Side-chain changes in a nanobody designed against a Nostoc RelE/ParE family toxin

The target was a RelE/ParE family toxin from a type II toxin-antitoxin system of Nostoc sp., possibly a single domain of the full protein. Its sequence was: MNTQYLTSFLKDIKALKSTPHFESIKVLAFEEIPNTLSFTEITNIKKLKGYDNAYRIKIGNYRIGIIFDGETIIF

The starting binder was a nanobody (VHH) of 113 residues: QVQLQESGGGLVQPGGSLRLSCAASGTDLSKSINGWYRQAPGKERELVASIFPEGIPGYAESVEGRFTISRDNVKNTLYLQMNSLKPEDTAMYYCRDIKTQSWGQGTQVTVSS

Predicted starting complex, target first:
């Protein structure tokens, strides 16, 4: 899957650097999702209510917001 | 039928500014996530800025602090204010209504000394 990362996500993940969830979120965002073949294969994902093309991925107690524009997953 | 019409591109010197406009018909931009994309020669198309229905913007790292996305819901028009332009910003710029996956025809921005 094509991925792109917006500044708000990059700042948020930097702020989590000292937490136990940092490594899991980093692996999900930069390794697991880019290596996924299609959007339908992404697990623990839900569509955000009130938005077309916005979703959240749950990892532990964290929720990661994304936009899927039909070709690219945008964090 | 959804139509998106970009305008405002042109040739500008480094450090200059341009304002792009995208007039929409056949869709209500205020009901979806909208975006500006760009494609430089030999490169893949990339999102440079997004805006949510409630007006929350997002930016690619390469343009944050220099570009500002906005939307006029009365005119159903999406804008991109581009300041402090660099040669690396040279590309064809496209607006997109992500809900309908519609593209405009593009407007060329060229930053050259």
């Amino acid at each position: 899957m094509n991925t792109q990362y917006l500044t708000s996500f990059l700042k948020d993940i930097k702020a989590l650097k000292s937490t136990p969830h940092f490594e899991s979120i980093k692996v999900l965002a930069f390794e697991e999702i880019p290596n996924t073949l299609s959007f339908t294969e992404i697990t623990n994902i839900k569509k955000l209510k009130g938005y077309d093309n916005a979703y959240r991925i749950k990892i532990g107690n964290y929720r990661i917001g994304i936009i899927f524009d039909g070709e690219t997953i945008i964090f | 039928q959804v139509q998106l019409q970009e305008s405002g591109g042109g040739l500008v010197q480094p450090g200059g500014s341009l304002r792009l406009s995208c007039a929409a018909s056949g869709t209500d931009l205020s009901k979806s996530i909208n975006g500006w994309y760009r494609q430089a020669p030999g490169k893949e198309r990339e999102l440079v800025a997004s805006i949510f229905p409630e007006g929350i913007p997002g930016y690619a790292e390469s343009v944050e602090g220099r570009f500002t996305i906005s939307r006029d819901n009365v005119k159903n028009t999406l804008y991109l204010q581009m300041n402090s332009l660099k040669p690396e910003d040279t590309a064809m710029y496209y607006c997109r209504d992500i809900k309908t996956q519609s593209w405009g025809q593009g407007t060329q921005v060229t930053v050259s000394s």

Residues are numbered sequentially along each chain, not by an antibody scheme. The site on the target comprised helix residues T7, L10 and K11, strand residues Q4, A54, I67 and I74, and loop residues L6, Y51, D52, N53, D69 and G70. All structures and binding effects were computed, and none was measured. Each candidate was made from the running best, initially the starting design, and compared with it.

With E54Q, in CDR2, the modelled complex seemed more loosely bound. Binder E54 had rested against target Y51 and formed a hydrogen bond with it, whereas the glutamine variant could not be placed reliably. An amide is generally a weaker acceptor than a carboxylate, which may have mattered beside this tyrosine.

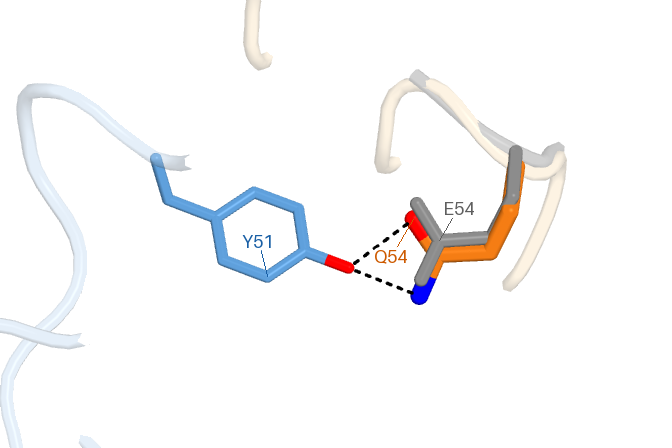
E54Q beside target Y51, with the old side chain in gray, the new one in orange and the target in blue. The close-ups each come from a single predicted structure, whose polar contacts are dashed; the text counts only contacts that most of the models share.

Following E54L, the binder was predicted to hold the target much less tightly, and no dependable pose emerged. Leucine offers neither charge nor a hydrogen-bonding side chain, so the larger loss suggested that a polar group suited the position next to target Y51.

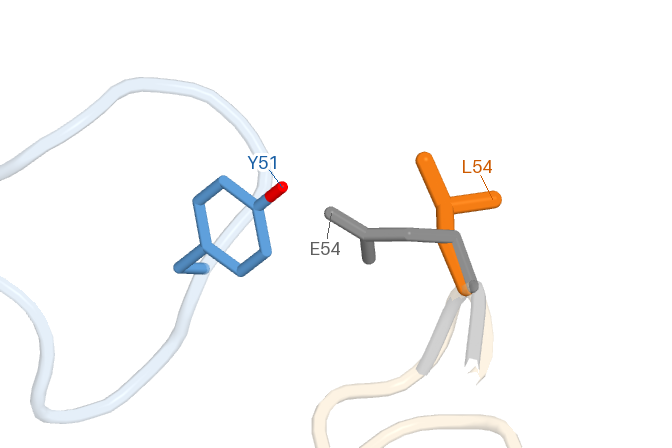
E54L laid onto the earlier design's pose, with target Y51.

In the presence of E54D+I98F, predicted binding appeared essentially unaffected. The shorter D54 kept no steady contact with the target. In CDR3, I98 had lain against target N53 and D69, while F98 met N53 and I67, and the salt bridge from binder K99 to target D52 disappeared. The changes may have offset one another, but neither was tested alone, and the pair was not kept.

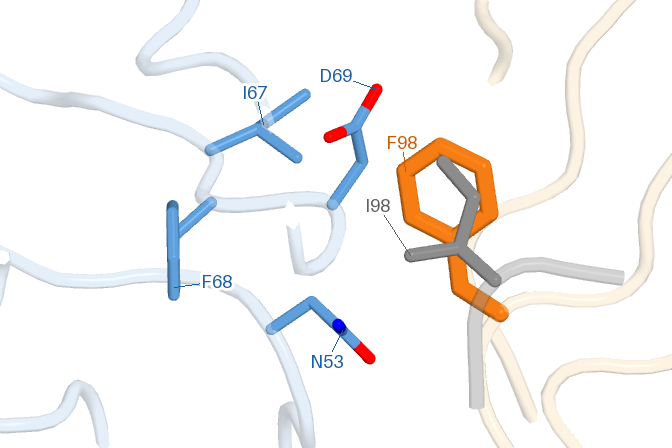
I98F with target N53, I67, F68 and D69.

When R96Q was made in CDR3, the binder was expected to bind far worse. R96 had engaged target D69 through both a salt bridge and a hydrogen bond to its backbone. The variant had no trustworthy placement, plausibly because a shorter, neutral side chain served this acidic loop poorly.

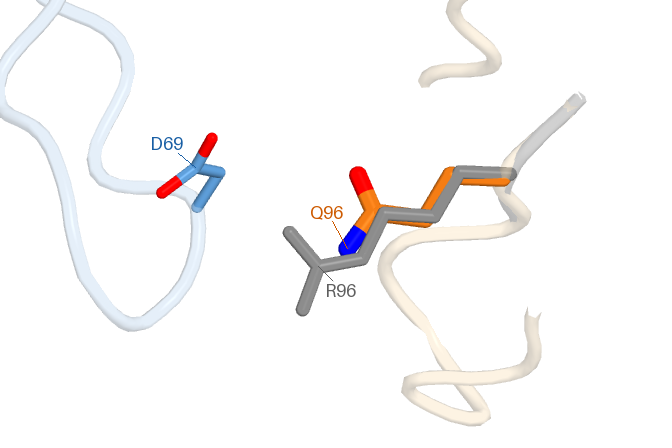
R96Q laid onto the earlier design's pose, with target D69.

With Y59S, in CDR2, the computed complex seemed much looser and its arrangement became uncertain. Y59 had been joined to target T7 by hydrogen bonds involving the backbone. Serine could in principle preserve these, so the contacts did not explain the loss.

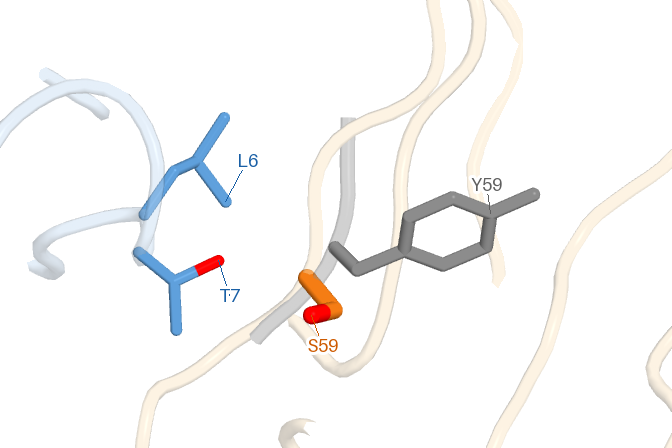
Y59S with target L6 and T7.

Following I33V, in CDR1, the binder was predicted to bind far less tightly. I33 had packed against target I67, and the valine variant found no convincing pose. Valine is only one methylene smaller, which suggested that this hydrophobic contact needed the full reach of isoleucine.

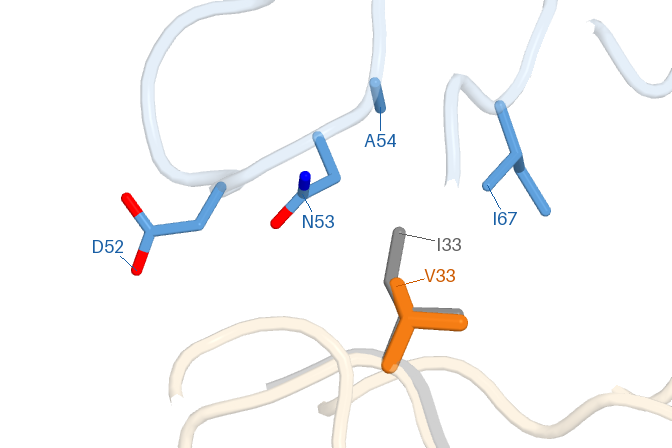
I33V laid onto the earlier design's pose, with target D52, N53, A54 and I67.

In the presence of G58Y, in CDR2, modelled binding appeared greatly diminished. G58 had only grazed target L6, and the variant could not be positioned with confidence. There may have been no room for a ring, or the backbone may have required the flexibility of glycine.

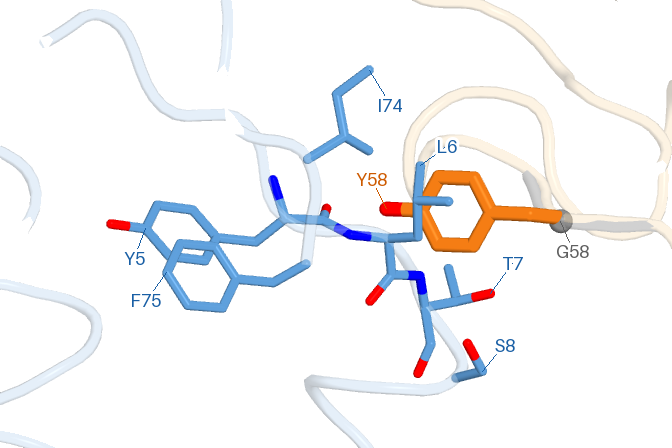
G58Y laid onto the earlier design's pose, with target Y5, L6, T7, S8, I74 and F75.

When G58M+I98L was made, the binder was expected to bind far worse. No reliable pose showed what became of the slight contact of G58 with target L6, or of the packing of I98 against N53 and D69. Bulk at position 58 was a plausible cause, given G58Y, but this candidate could not separate the two changes.

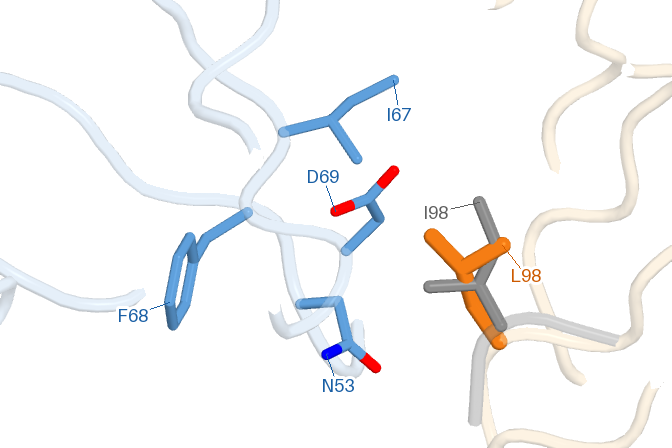
I98L laid onto the earlier design's pose, with target N53, I67, F68 and D69.

With R96Y+K99H, the predicted complex seemed much more loosely bound and had no well-defined geometry. Binder R96 and K99 had formed salt bridges with target D69 and D52, respectively. Replacing both with largely neutral rings probably removed the charge complementarity of CDR3, although the share of each change was unresolved.

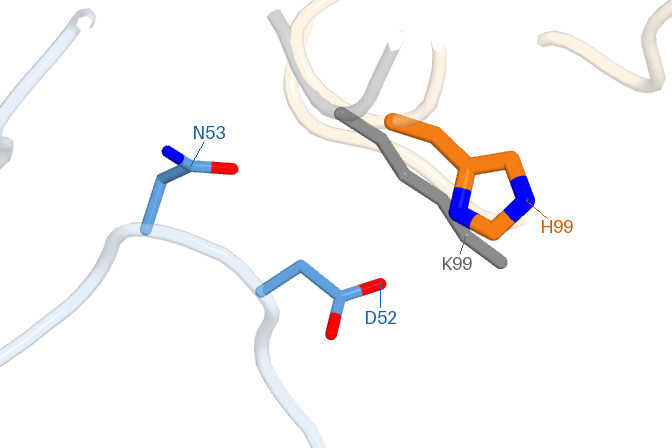
K99H laid onto the earlier design's pose, with target D52 and N53.

Following S50P+F52Y, both in CDR2, the binder was predicted to bind far more tightly, and this candidate became the running best. S50 had scarcely reached target L6 and I67, whereas P50 packed against both. Y52 retained the contacts of F52 with target Y51 and I67. A compact, nonpolar proline plausibly suited the aliphatic patch better than serine, but the gain could be assigned only to the pair.

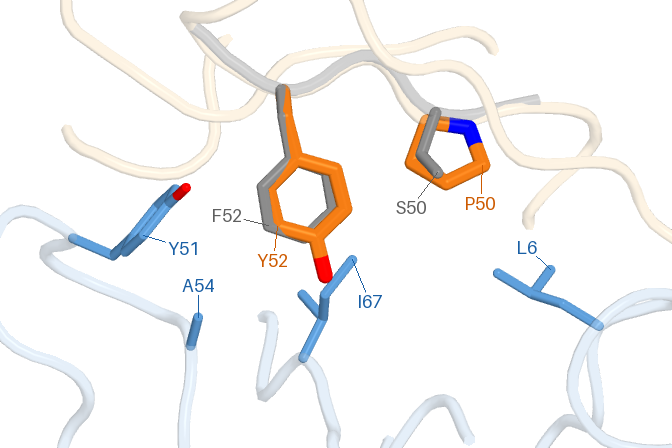
S50P+F52Y with target L6, Y51, A54 and I67.

In the presence of R96K, computed binding appeared enhanced, and the change was carried forward. K96 kept the hydrogen bond to the backbone of target D69 but not the salt bridge, while binder framework residue Y37 gained packing against D69. The salt bridge itself was therefore dispensable. Taken with the glutamine and tyrosine variants, this suggested a preference for a positively charged donor, with the slimmer lysine perhaps letting Y37 settle closer.

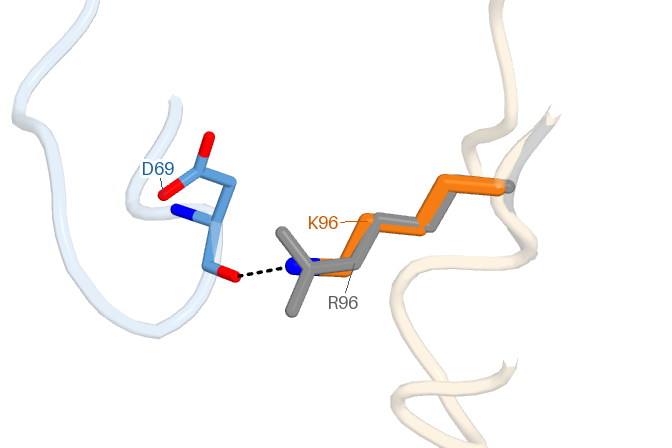
R96K with target D69.

When I98L was made alone, the binder was expected to bind better, and this change also joined the running best. L98 lay against target N53 and D69 just as I98 had, so the contacts offered no explanation, although the different branching may have improved the fit. The result pointed to G58M as the likelier liability in the earlier pair, with the caveat that the background had since changed.

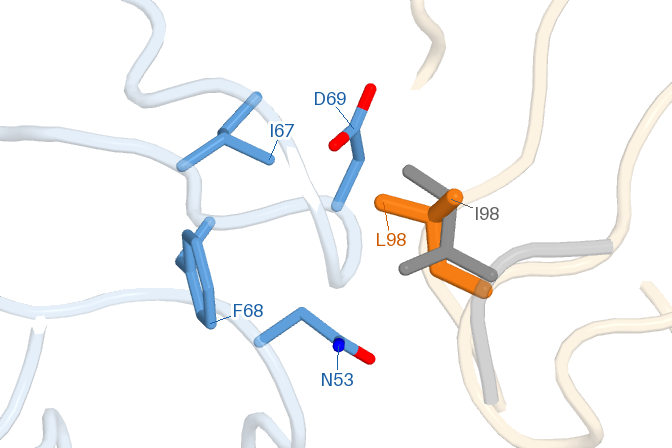
I98L with target N53, I67, F68 and D69.

With P50F, the modelled complex seemed far more loosely bound. F50 still touched target L6 and I67, the same partners as proline. Hydrophobic contact alone was apparently insufficient, and the larger ring may have crowded the patch or given up a useful backbone constraint.

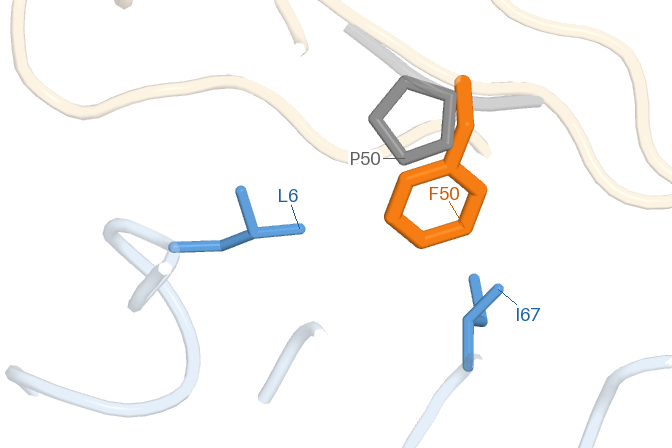
P50F with target L6 and I67.

Following P53I, in CDR2, the binder was predicted to bind less tightly. Isoleucine preserved the contact of proline with target Y51, but binder Y52 lost its packing against Y51, as did framework residue E61 against target L10. Proline may thus have held the loop in a shape that positioned other residues.

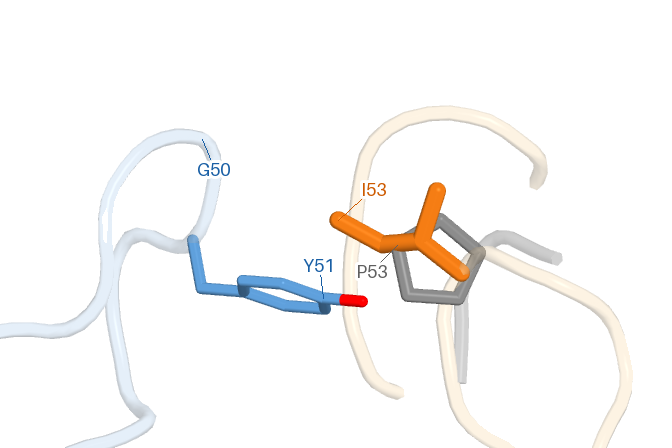
P53I with target G50 and Y51.

In the presence of L98N, predicted binding appeared sharply diminished. L98 had rested on target N53 and D69, and the variant yielded no credible pose. Asparagine is close to leucine in size, so the position seemed to need a nonpolar side chain despite its polar neighbours.

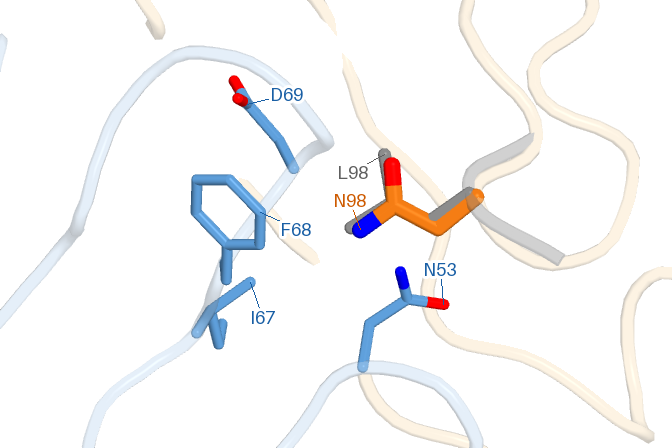
L98N laid onto the earlier design's pose, with target N53, I67, F68 and D69.

When K99H was made alone, the binder was expected to bind about equally well, and the running best kept its lysine. H99 still packed against target D52, with a hydrogen bond in place of the salt bridge. A polar contact apparently sufficed here, which implicated R96Y in the earlier loss with R96Y+K99H.

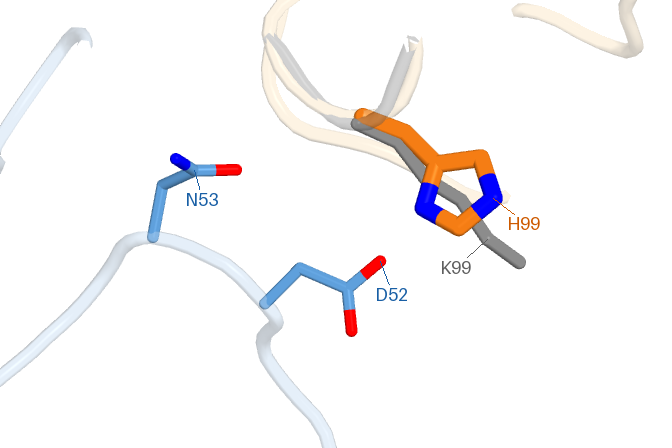
K99H with target D52 and N53.

With Q101Y, in CDR3, the computed complex seemed much more loosely bound. Q101 had formed a hydrogen bond to the backbone of target D69. Tyrosine instead bonded to target N53 and lay against D69 and G70, new contacts that apparently could not make up for the lost backbone bond or the added bulk.

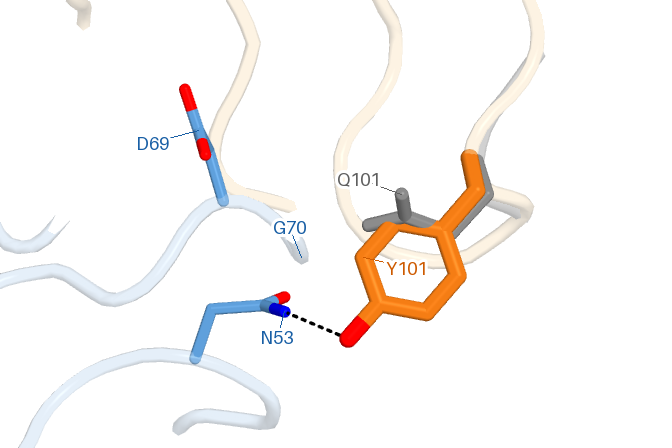
Q101Y with target N53, D69 and G70.

The best design overall carried S50P+F52Y+R96K+I98L. It was predicted to bind far better than the starting design, and its interface was modelled with confidence. Its sequence was: QVQLQESGGGLVQPGGSLRLSCAASGTDLSKSINGWYRQAPGKERELVAPIYPEGIPGYAESVEGRFTISRDNVKNTLYLQMNSLKPEDTAMYYCKDLKTQSWGQGTQVTVSS

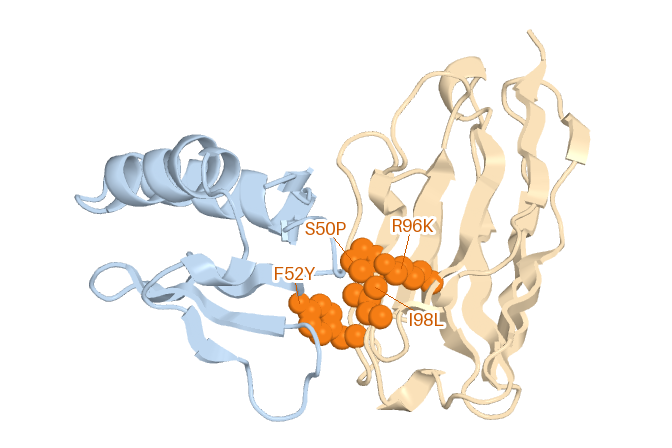
The whole final complex, with the target in pale blue, the binder in pale orange and the side chains that differ from the start as orange spheres.

Taken together, the predictions favored a binder that covered target L6, Y51 and I67 with closely fitted side chains: isoleucine at 33, proline at 50 paired with tyrosine at 52, and proline at 53. An acidic residue was preferred at 54, where glutamate bonded to target Y51. Around target D52, N53 and D69, they favored lysine at 96 and glutamine at 101, both bonding to the D69 backbone, a nonpolar residue at 98, preferably leucine, and either lysine or histidine at 99. Binder Y59 held target T7 through backbone hydrogen bonds and was best left beside a glycine at 58. The binder framework also took part, with Y37 on target D69, L47 on Q4 and I74, E61 on T7 and L10, and E64 on T7, although these positions were never varied.

The predictions argued against large side chains at binder positions 50, 58 and 101, smaller ones at 33 and 59, neutral replacements at 54 and 96, a polar residue at 98, and loss of the proline at 53. On this surface they favored side chains of fitting size and shape, together with hydrogen bonds to the target backbone, over added bulk or the retention of every salt bridge.